# Fitting a minibinder to an antibiotic biosynthesis monooxygenase

A phenylalanine sits at the heart of this binding site, on a helix of an antibiotic biosynthesis monooxygenase from Armatimonadota. Hydrophobic residues extend to one side of it and polar ones to the other. The binder is a helical protein of 83 residues. Nothing here is measured: every structure and every outcome is a computed prediction.

Target sequence: MTVLTAYGFLHADKVDLFLSASKKNKALAVTETGCERFDYYISAEDALKFVFVEEWTTREDLEAHFQTGHFAEFMKAMGECLTQPPEIRIFQATLSE

Starting binder: MRSVAELFMELSAIASEMRRRARRRGGELYEYLPPEEELERLIEEALEAGRRESEVMLSWVEMLIEDAFEPVRRERERRERER

This is the structural model for those sequences.
């Protein structure tokens, strides 16, 4: 499975825009083939720090997500919300036994 | 002049097609990578667009390049040196 994490920091006056854009993107992302998890969280220690955690069945499924209009709209909104470049990492993983 | 979003989508489509072809036809990922000169131009255009337009999009472009392309480009280069 393919796992993506994205960490970032928000402008204080853009939290509502971040949450609204994130909710809209997630609503469509969870309908995509191969989307097994699509969640985002605010840090308990810093109300302006977030993480996205995504799980996709295949790398190609994640790449198909990148090609959607709702992903493009989400990234445009994030350009207004983030104080610095996000940290984005992709992993290939299997659940351990 | 293409936007960073358009260039990101094109890079993503190339990565997706490379993997799809390798799965369907067999062989290694690097065999389905575009010619290095064409890929390098597209990558440079996307990075420049990101620097011009959006730090957020630049980060996504950089991640895609490092994750989807650089390992495959290095493998192609290694195989060419072994010839």
């Amino acid at each position: 499975m393919t796992v993506l994490t994205a960490y970032g920091f928000l402008h204080a006056d853009k939290v509502d825009l971040f949450l609204s854009a994130s909710k809209k993107n997630k609503a469509l992302a969870v309908t995509e083939t191969g989307c097994e998890r699509f969640d985002y969280y605010i840090s308990a220690e810093d109300a302006l720090k977030f993480v996205f955690v995504e799980e996709w069945t295949t790398r190609e499924d994640l790449e198909a997500h990148f090609q959607t209009g709702h992903f493009a709209e989400f990234m445009k909104a994030m350009g207004e919300c983030l104080t610095q470049p996000p940290e984005i990492r992709i992993f290939q993983a299997t659940l351990s036994e | 002049m293409r936007s960073v979003a358009e260039l990101f989508m094109e890079l993503s489509a190339i990565a997706s097609e490379m993997r799809r072809r390798a799965r369907r036809r067999g062989g290694e990922l690097y065999e389905y990578l575009p010619p290095e000169e064409e890929l390098e131009r597209l990558i440079e255009e996307a990075l420049e667009a990101g620097r011009r337009e959006s730090e957020v999009m630049l980060s996504w472009v950089e991640m895609l390049i490092e994750d989807a392309f650089e390992p495959v480009r290095r493998e192609r280069e290694r195989r060419e040196r072994e010839r």

That phenylalanine is the target's Phe66, and the binder meets it with Phe8 from helix 1 and with Trp60 and Met63 from helix 3. The target's Arg59, Glu60, Glu63 and Gln67 form the polar edge. Each trial is compared with the baseline, the best design up to that point.

## The helix faces beside the target's Pro86 and Gln67

Trial 1 changes the binder's Ser59, which rests against the target's Pro86. Which way does predicted affinity move with Ser59 to Ile?

Result: Downward. The variant has no reliable bound position. Isoleucine might seem a good partner for proline, but its branched side chain probably needs more room than this spot offers.

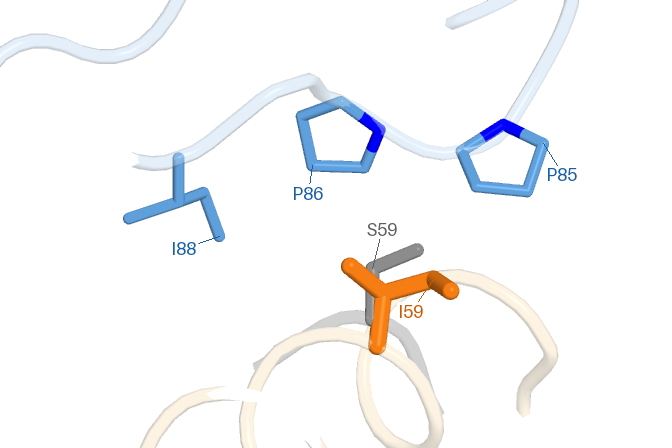
Binder Ser59 to Ile near target Pro85, Pro86 and Ile88, with the old side chain gray, the new one orange and target residues blue. In every panel, a dashed line is a polar contact in that particular model; only those that persist from model to model count as bonds in the text.

Trial 2 turns to the binder's Ala13, which only grazes the target's Gln67. Can you tell whether Ala13 to Val improves or worsens predicted binding?

Result: It worsens it. How the two proteins fit together becomes uncertain. Valine may crowd Gln67, and it also favors a helix less than alanine does.

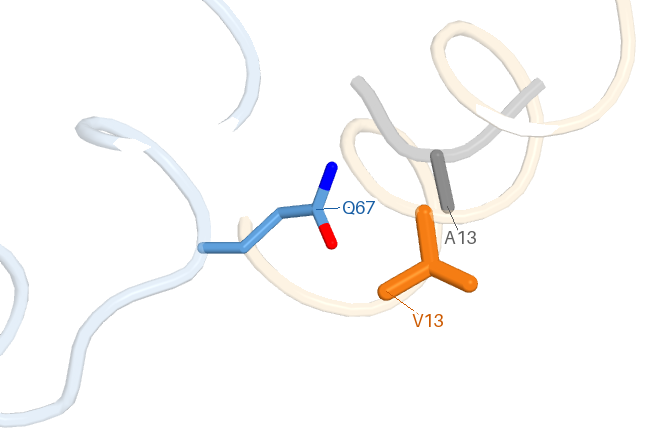
Binder Ala13 to Val beside target Gln67.

Trial 3 revisits the same alanine and its faint contact with the target's Gln67. If we introduce Ala13 to Ile, does predicted binding go down?

Result: Yes, it drops, again without a dependable pose. Both replacements branch close to the backbone, which suggests that this position tolerates such bulk poorly.

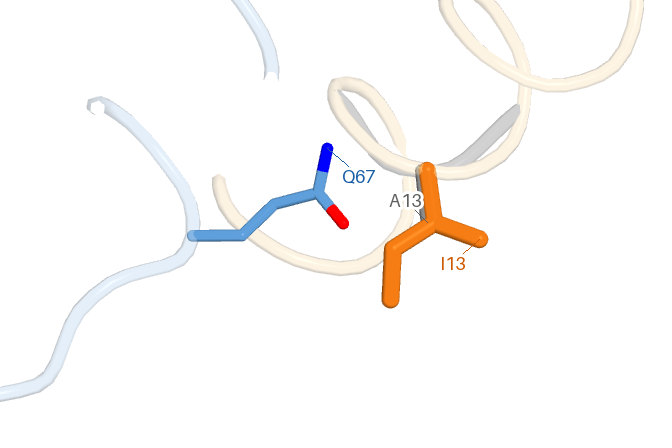
Binder Ala13 to Ile beside target Gln67, with the designs superimposed.

Trial 4 takes the binder's Ser12, which hydrogen bonds to the target's Gln67 and to the backbone of its Glu63. What would you predict for target engagement after Ser12 to Leu?

Result: Probably weaker engagement. No convincing complex emerges. Leucine has no hydroxyl and is much larger, so it plausibly prevents the binder's helix from lying close to the target's.

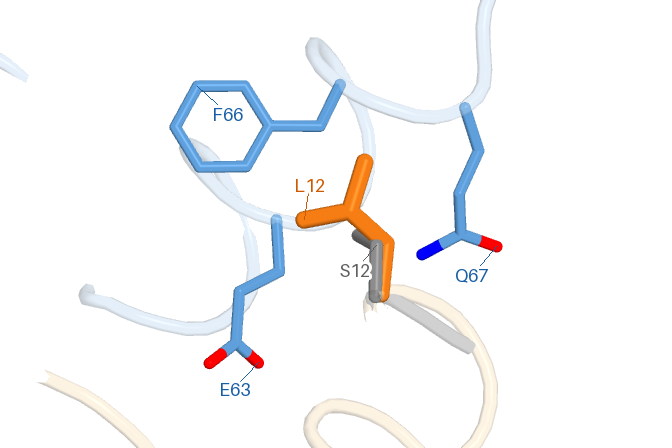
Binder Ser12 to Leu near target Glu63, Phe66 and Gln67, with the designs superimposed.

Trial 5 moves one turn along to the binder's Ser16, whose backbone hydrogen bonds to the target's Glu63. In which direction does Ser16 to Ile send predicted affinity?

Result: Downward, and the binder's placement is again in doubt. A bulky hydrophobic group is probably a poor match for these polar neighbors. The starting design remains the baseline.

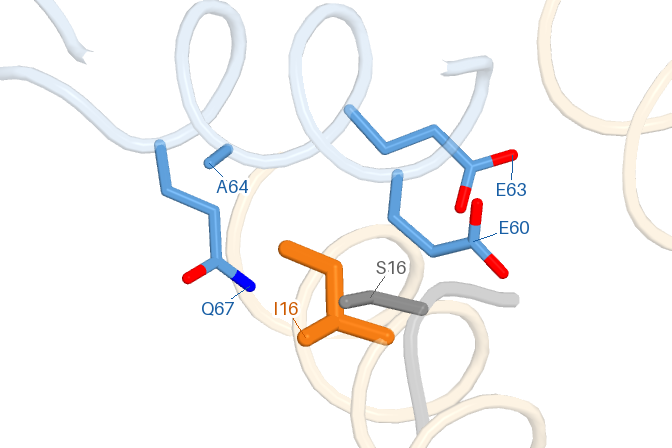
Binder Ser16 to Ile near target Glu60, Glu63, Ala64 and Gln67.

## The binder's loop and the rim of the site

Trial 6 concerns the binder's Ser54, in the loop before helix 3, where it makes no lasting contact with the target. Does Ser54 to Asn improve or worsen predicted binding?

Result: It improves it greatly, and Asn54 is carried forward. The asparagine hydrogen bonds to the backbone of the target's Met75, while the binder's Ser12 settles against the target's Gln67. The amide reaches farther than a serine hydroxyl and probably anchors this end of the interface.

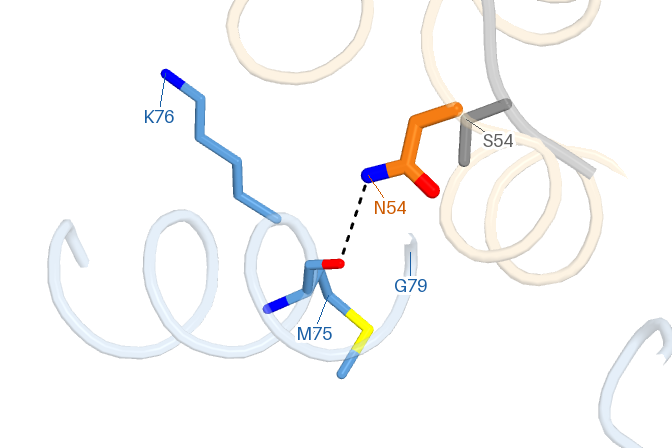
Binder Ser54 to Asn near target Met75, Lys76 and Gly79.

Trial 7 makes two mutations in the binder. Ile14 has no regular contact with the target, and Ala68 brushes the target's Arg59 and Glu63. If we introduce Ile14 to Leu and Ala68 to Val, does predicted binding fall?

Result: No, it rises, and both join the baseline. Leu14 stays off the interface, and Val68 touches the same residues just as lightly. Elsewhere, the binder's Ser16 gains a hydrogen bond to the target's Gln67, and its Arg19 leans on the target's Glu63. The binder's Ser12 loses its hydrogen bonds, and its Asp67 leaves the target's Ile90. Subtle repacking of the binder may be responsible, but neither mutation can be credited alone.

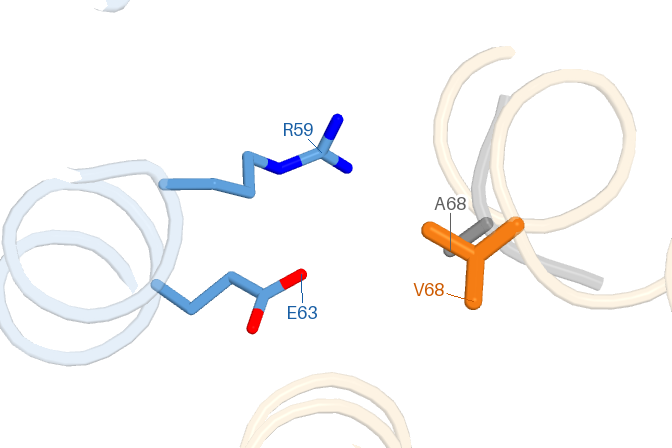
Binder Ala68 to Val near target Arg59 and Glu63.

Trial 8 returns to the binder's Ser16, now hydrogen bonded to the target's Gln67. What do you expect Ser16 to Ala to do to engagement?

Result: Probably weaker engagement. Ala16 makes a backbone hydrogen bond to the target's Glu63, but the bond to Gln67 is gone. With isoleucine also faring worse, the position seems to prefer a side chain that is both small and polar.

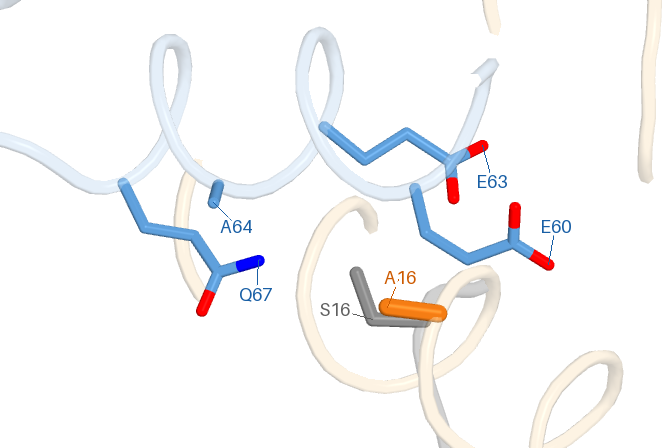
Binder Ser16 to Ala near target Glu60, Glu63, Ala64 and Gln67.

## The hydrophobic center

Trial 9 replaces the binder's Phe8, which nestles against the target's Phe66 and Phe71. Where does predicted affinity go with Phe8 to Met?

Result: Steeply downward. The binder adopts a different pose, in which Met8 only skims the target's Met75 and Ile88. A flexible chain apparently cannot replace a flat, rigid ring in this aromatic cluster.

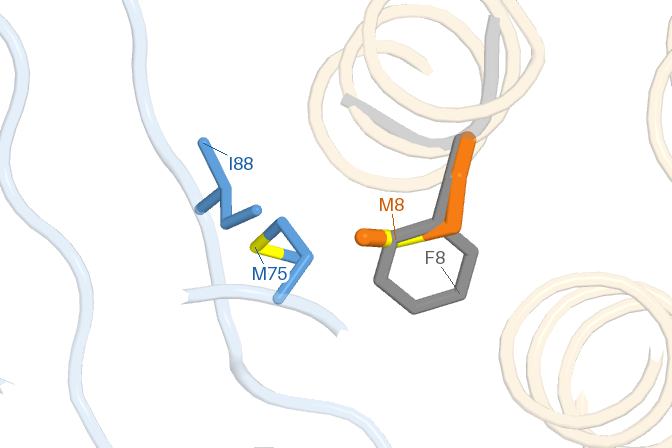
Binder Phe8 to Met with target Met75 and Ile88, the designs superimposed.

Trial 10 changes the binder's Met57, which lies against the target's Met75. Can you tell whether Met57 to Trp helps or harms predicted binding?

Result: It harms it. Trp57 contacts the target's Met75 and Pro86 and hydrogen bonds to the Met75 backbone, but it does so in another pose. The large ring probably does not fit the original arrangement, and new contacts at one residue need not make up for moving the whole binder.

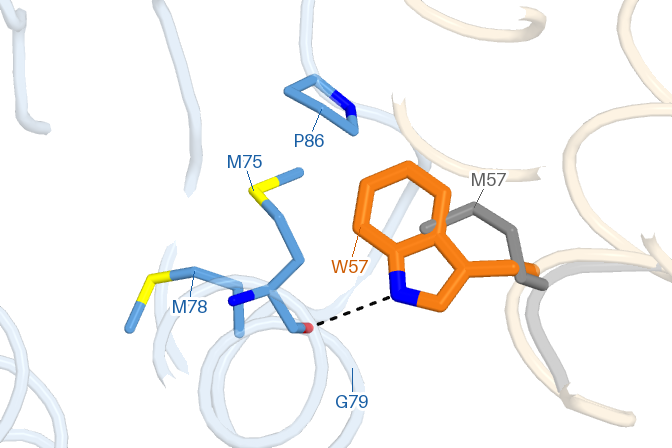
Binder Met57 to Trp with target Met75, Met78, Gly79 and Pro86, the designs superimposed.

## The polar edge and the binder's outer surface

Trial 11 involves the binder's Met9, which rests on the target's Gln67, and Val68, which grazes the target's Arg59 and Glu63. If we introduce Met9 to Leu and Val68 to Thr, does predicted binding go down?

Result: Yes, it drops. Leu9 keeps the Gln67 contact, and Thr68 hydrogen bonds to Arg59. The binder's Ser12 recovers its earlier hydrogen bonds but no longer packs against Gln67, and Ser16 loses its bond to that residue. Exposed hydrogen bonds compete with water and may add little, though the loss cannot be assigned to either mutation.

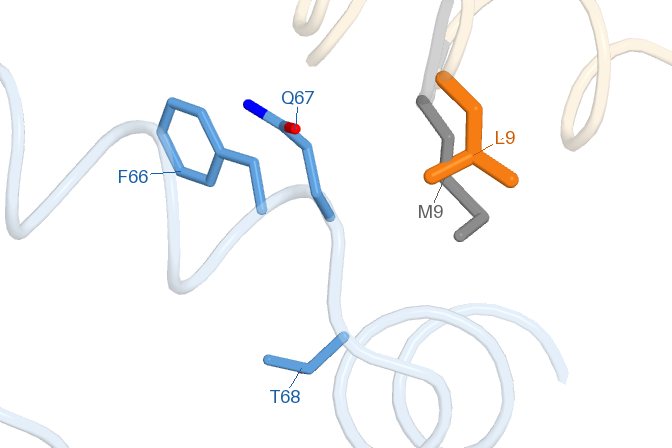
Binder Met9 to Leu near target Phe66, Gln67 and Thr68.

Trial 12 alters the binder's Leu14 and Arg73, neither of which keeps contact with the target. What would you predict for engagement after Leu14 to Glu and Arg73 to Leu?

Result: Probably weaker engagement. The new residues also stay clear of the target, so the contacts do not explain the decline. An effect on the binder's own fold is possible.

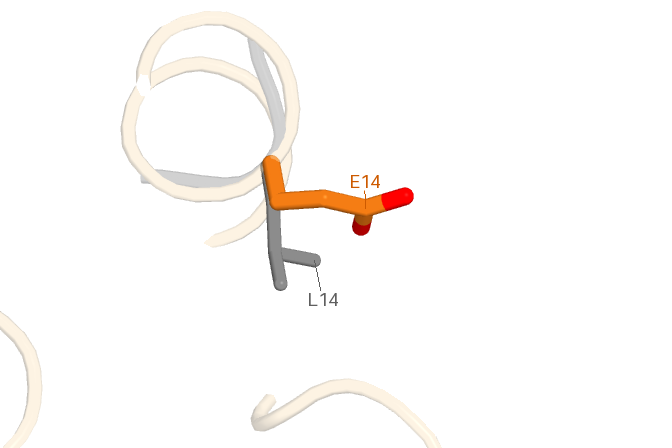
Binder Leu14 to Glu, with no target residue near enough to be drawn.

Trial 13 lengthens the binder's Asp67, which forms a salt bridge with the target's Arg59. Which way does predicted affinity move with Asp67 to Glu?

Result: Sharply downward. Glu67 finds no stable partner on the target, and the pose shifts. The binder also loses the hydrogen bonds from Asn54 to the target's Met75 and from Ser16 to its Gln67, along with Arg19's packing against its Glu63. The charge is unchanged, so aspartate's shorter reach is probably what matters.

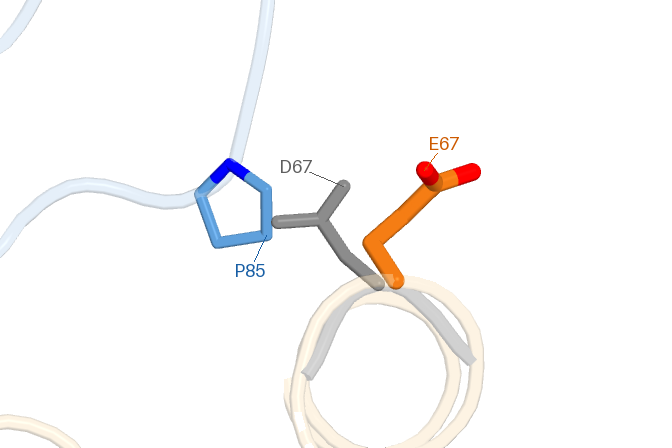
Binder Asp67 to Glu with target Pro85, the designs superimposed.

Trial 14 shortens the binder's Met9, still in contact with the target's Gln67. Does Met9 to Ala improve or worsen predicted binding?

Result: It improves it, and Ala9 enters the baseline. Alanine still touches Gln67. The binder's Ser12 now reaches the target's Phe66, and Ser16 trades its Gln67 bond for a backbone hydrogen bond to the target's Glu63, while Arg19 stops packing against that glutamate. Removing bulk probably lets helix 1 sit more snugly.

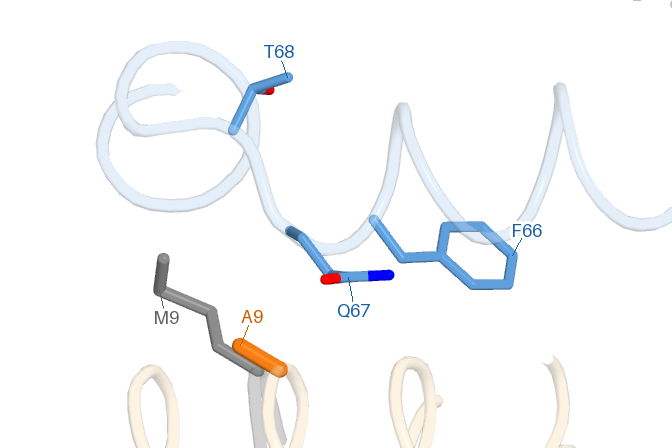
Binder Met9 to Ala near target Phe66, Gln67 and Thr68.

Trial 15 swaps the binder's Arg23, which makes a salt bridge with the target's Glu60. If we introduce Arg23 to Lys, does predicted binding fall?

Result: No, it holds about steady, and the baseline keeps its arginine. Lys23 makes no persistent contact with the target, which suggests that this peripheral salt bridge contributes little.

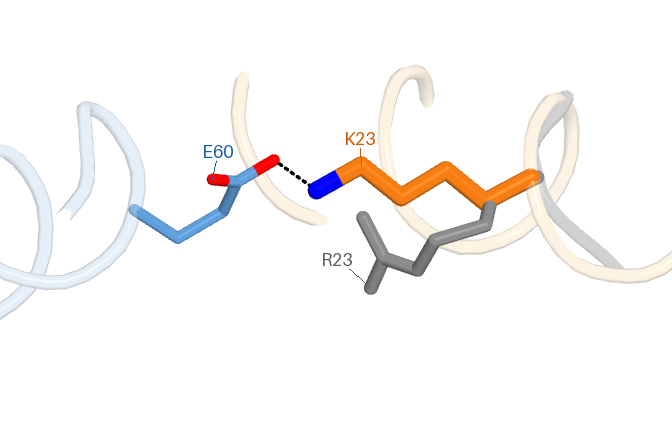
Binder Arg23 to Lys near target Glu60.

Trial 16 changes the binder's Ala9, against the target's Gln67, and Val68, lightly touching the target's Arg59 and Glu63. What do you expect of engagement after Ala9 to Arg and Val68 to Ser?

Result: Probably weaker engagement. Arg9 lies along Gln67, and Ser68 hydrogen bonds to Arg59. The binder's Ser12 regains its bond to the Glu63 backbone, and its Ser16 presses against Glu63. As in trial 11, a residue larger than alanine at binder position 9 accompanies a hydroxyl at 68, and either could be the cause.

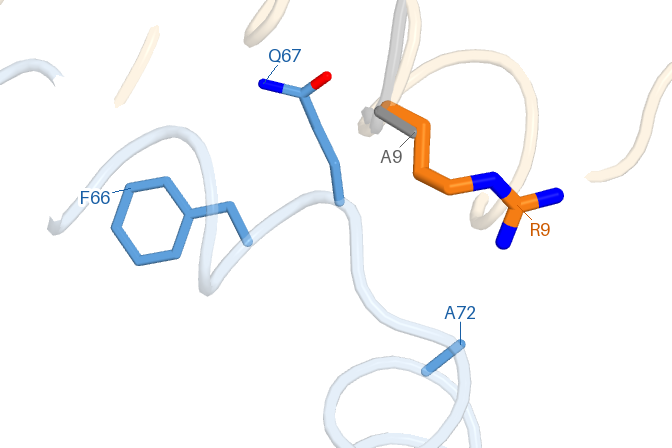
Binder Ala9 to Arg near target Phe66, Gln67 and Ala72.

## The whole interface

The best design is the one from trial 14, carrying Met9 to Ala, Ile14 to Leu, Ser54 to Asn and Ala68 to Val. It is predicted to bind far better than the starting design, and its interface is modelled with confidence.

Final binder: MRSVAELFAELSALASEMRRRARRRGGELYEYLPPEEELERLIEEALEAGRRENEVMLSWVEMLIEDVFEPVRRERERRERER

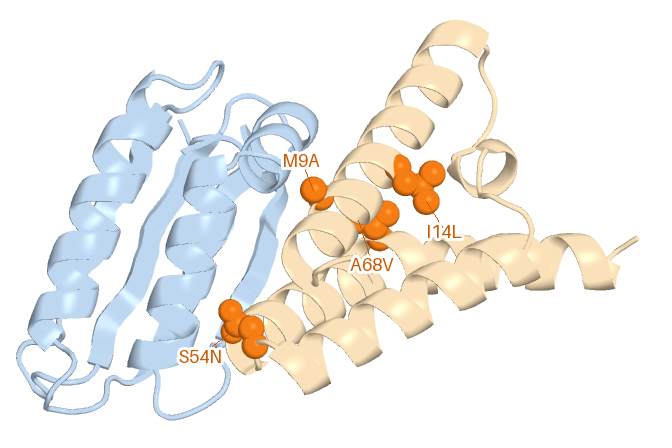
The final complex, with the target pale blue, the binder pale orange and the side chains that differ from the start as orange spheres.

The predictions favor a hydrophobic center on the binder, with an aromatic ring at position 8 against the target's Phe66 and Phe71, and a flexible methionine rather than tryptophan at 57. The binder's Trp60 covers the target's Leu4, Phe66, Phe71, Met75 and Ile88. Its Val56 meets the target's Met78, Gly79, Leu82 and Pro86, and its Met63 meets Phe66, Ile88 and Ile90. Trp60, Val56 and Met63 are never mutated, so their importance is inferred from contacts alone.

Around that center, the predictions favor two polar anchors on the binder: Asn54 for the target's Met75 backbone and the short Asp67 for its Arg59. The binder's Arg19 keeps a salt bridge to the target's Glu63 but goes untested, while the bridge from Arg23 appears dispensable.

Where the surfaces come close, the predictions favor small binder residues: alanine at 9 and 13, and serine at 12, 16 and 59. They argue against branched hydrophobic bulk at 12, 13, 16 and 59, against lengthening the acid at 67, and against assuming that an extra hydrogen bond at the rim makes a better design.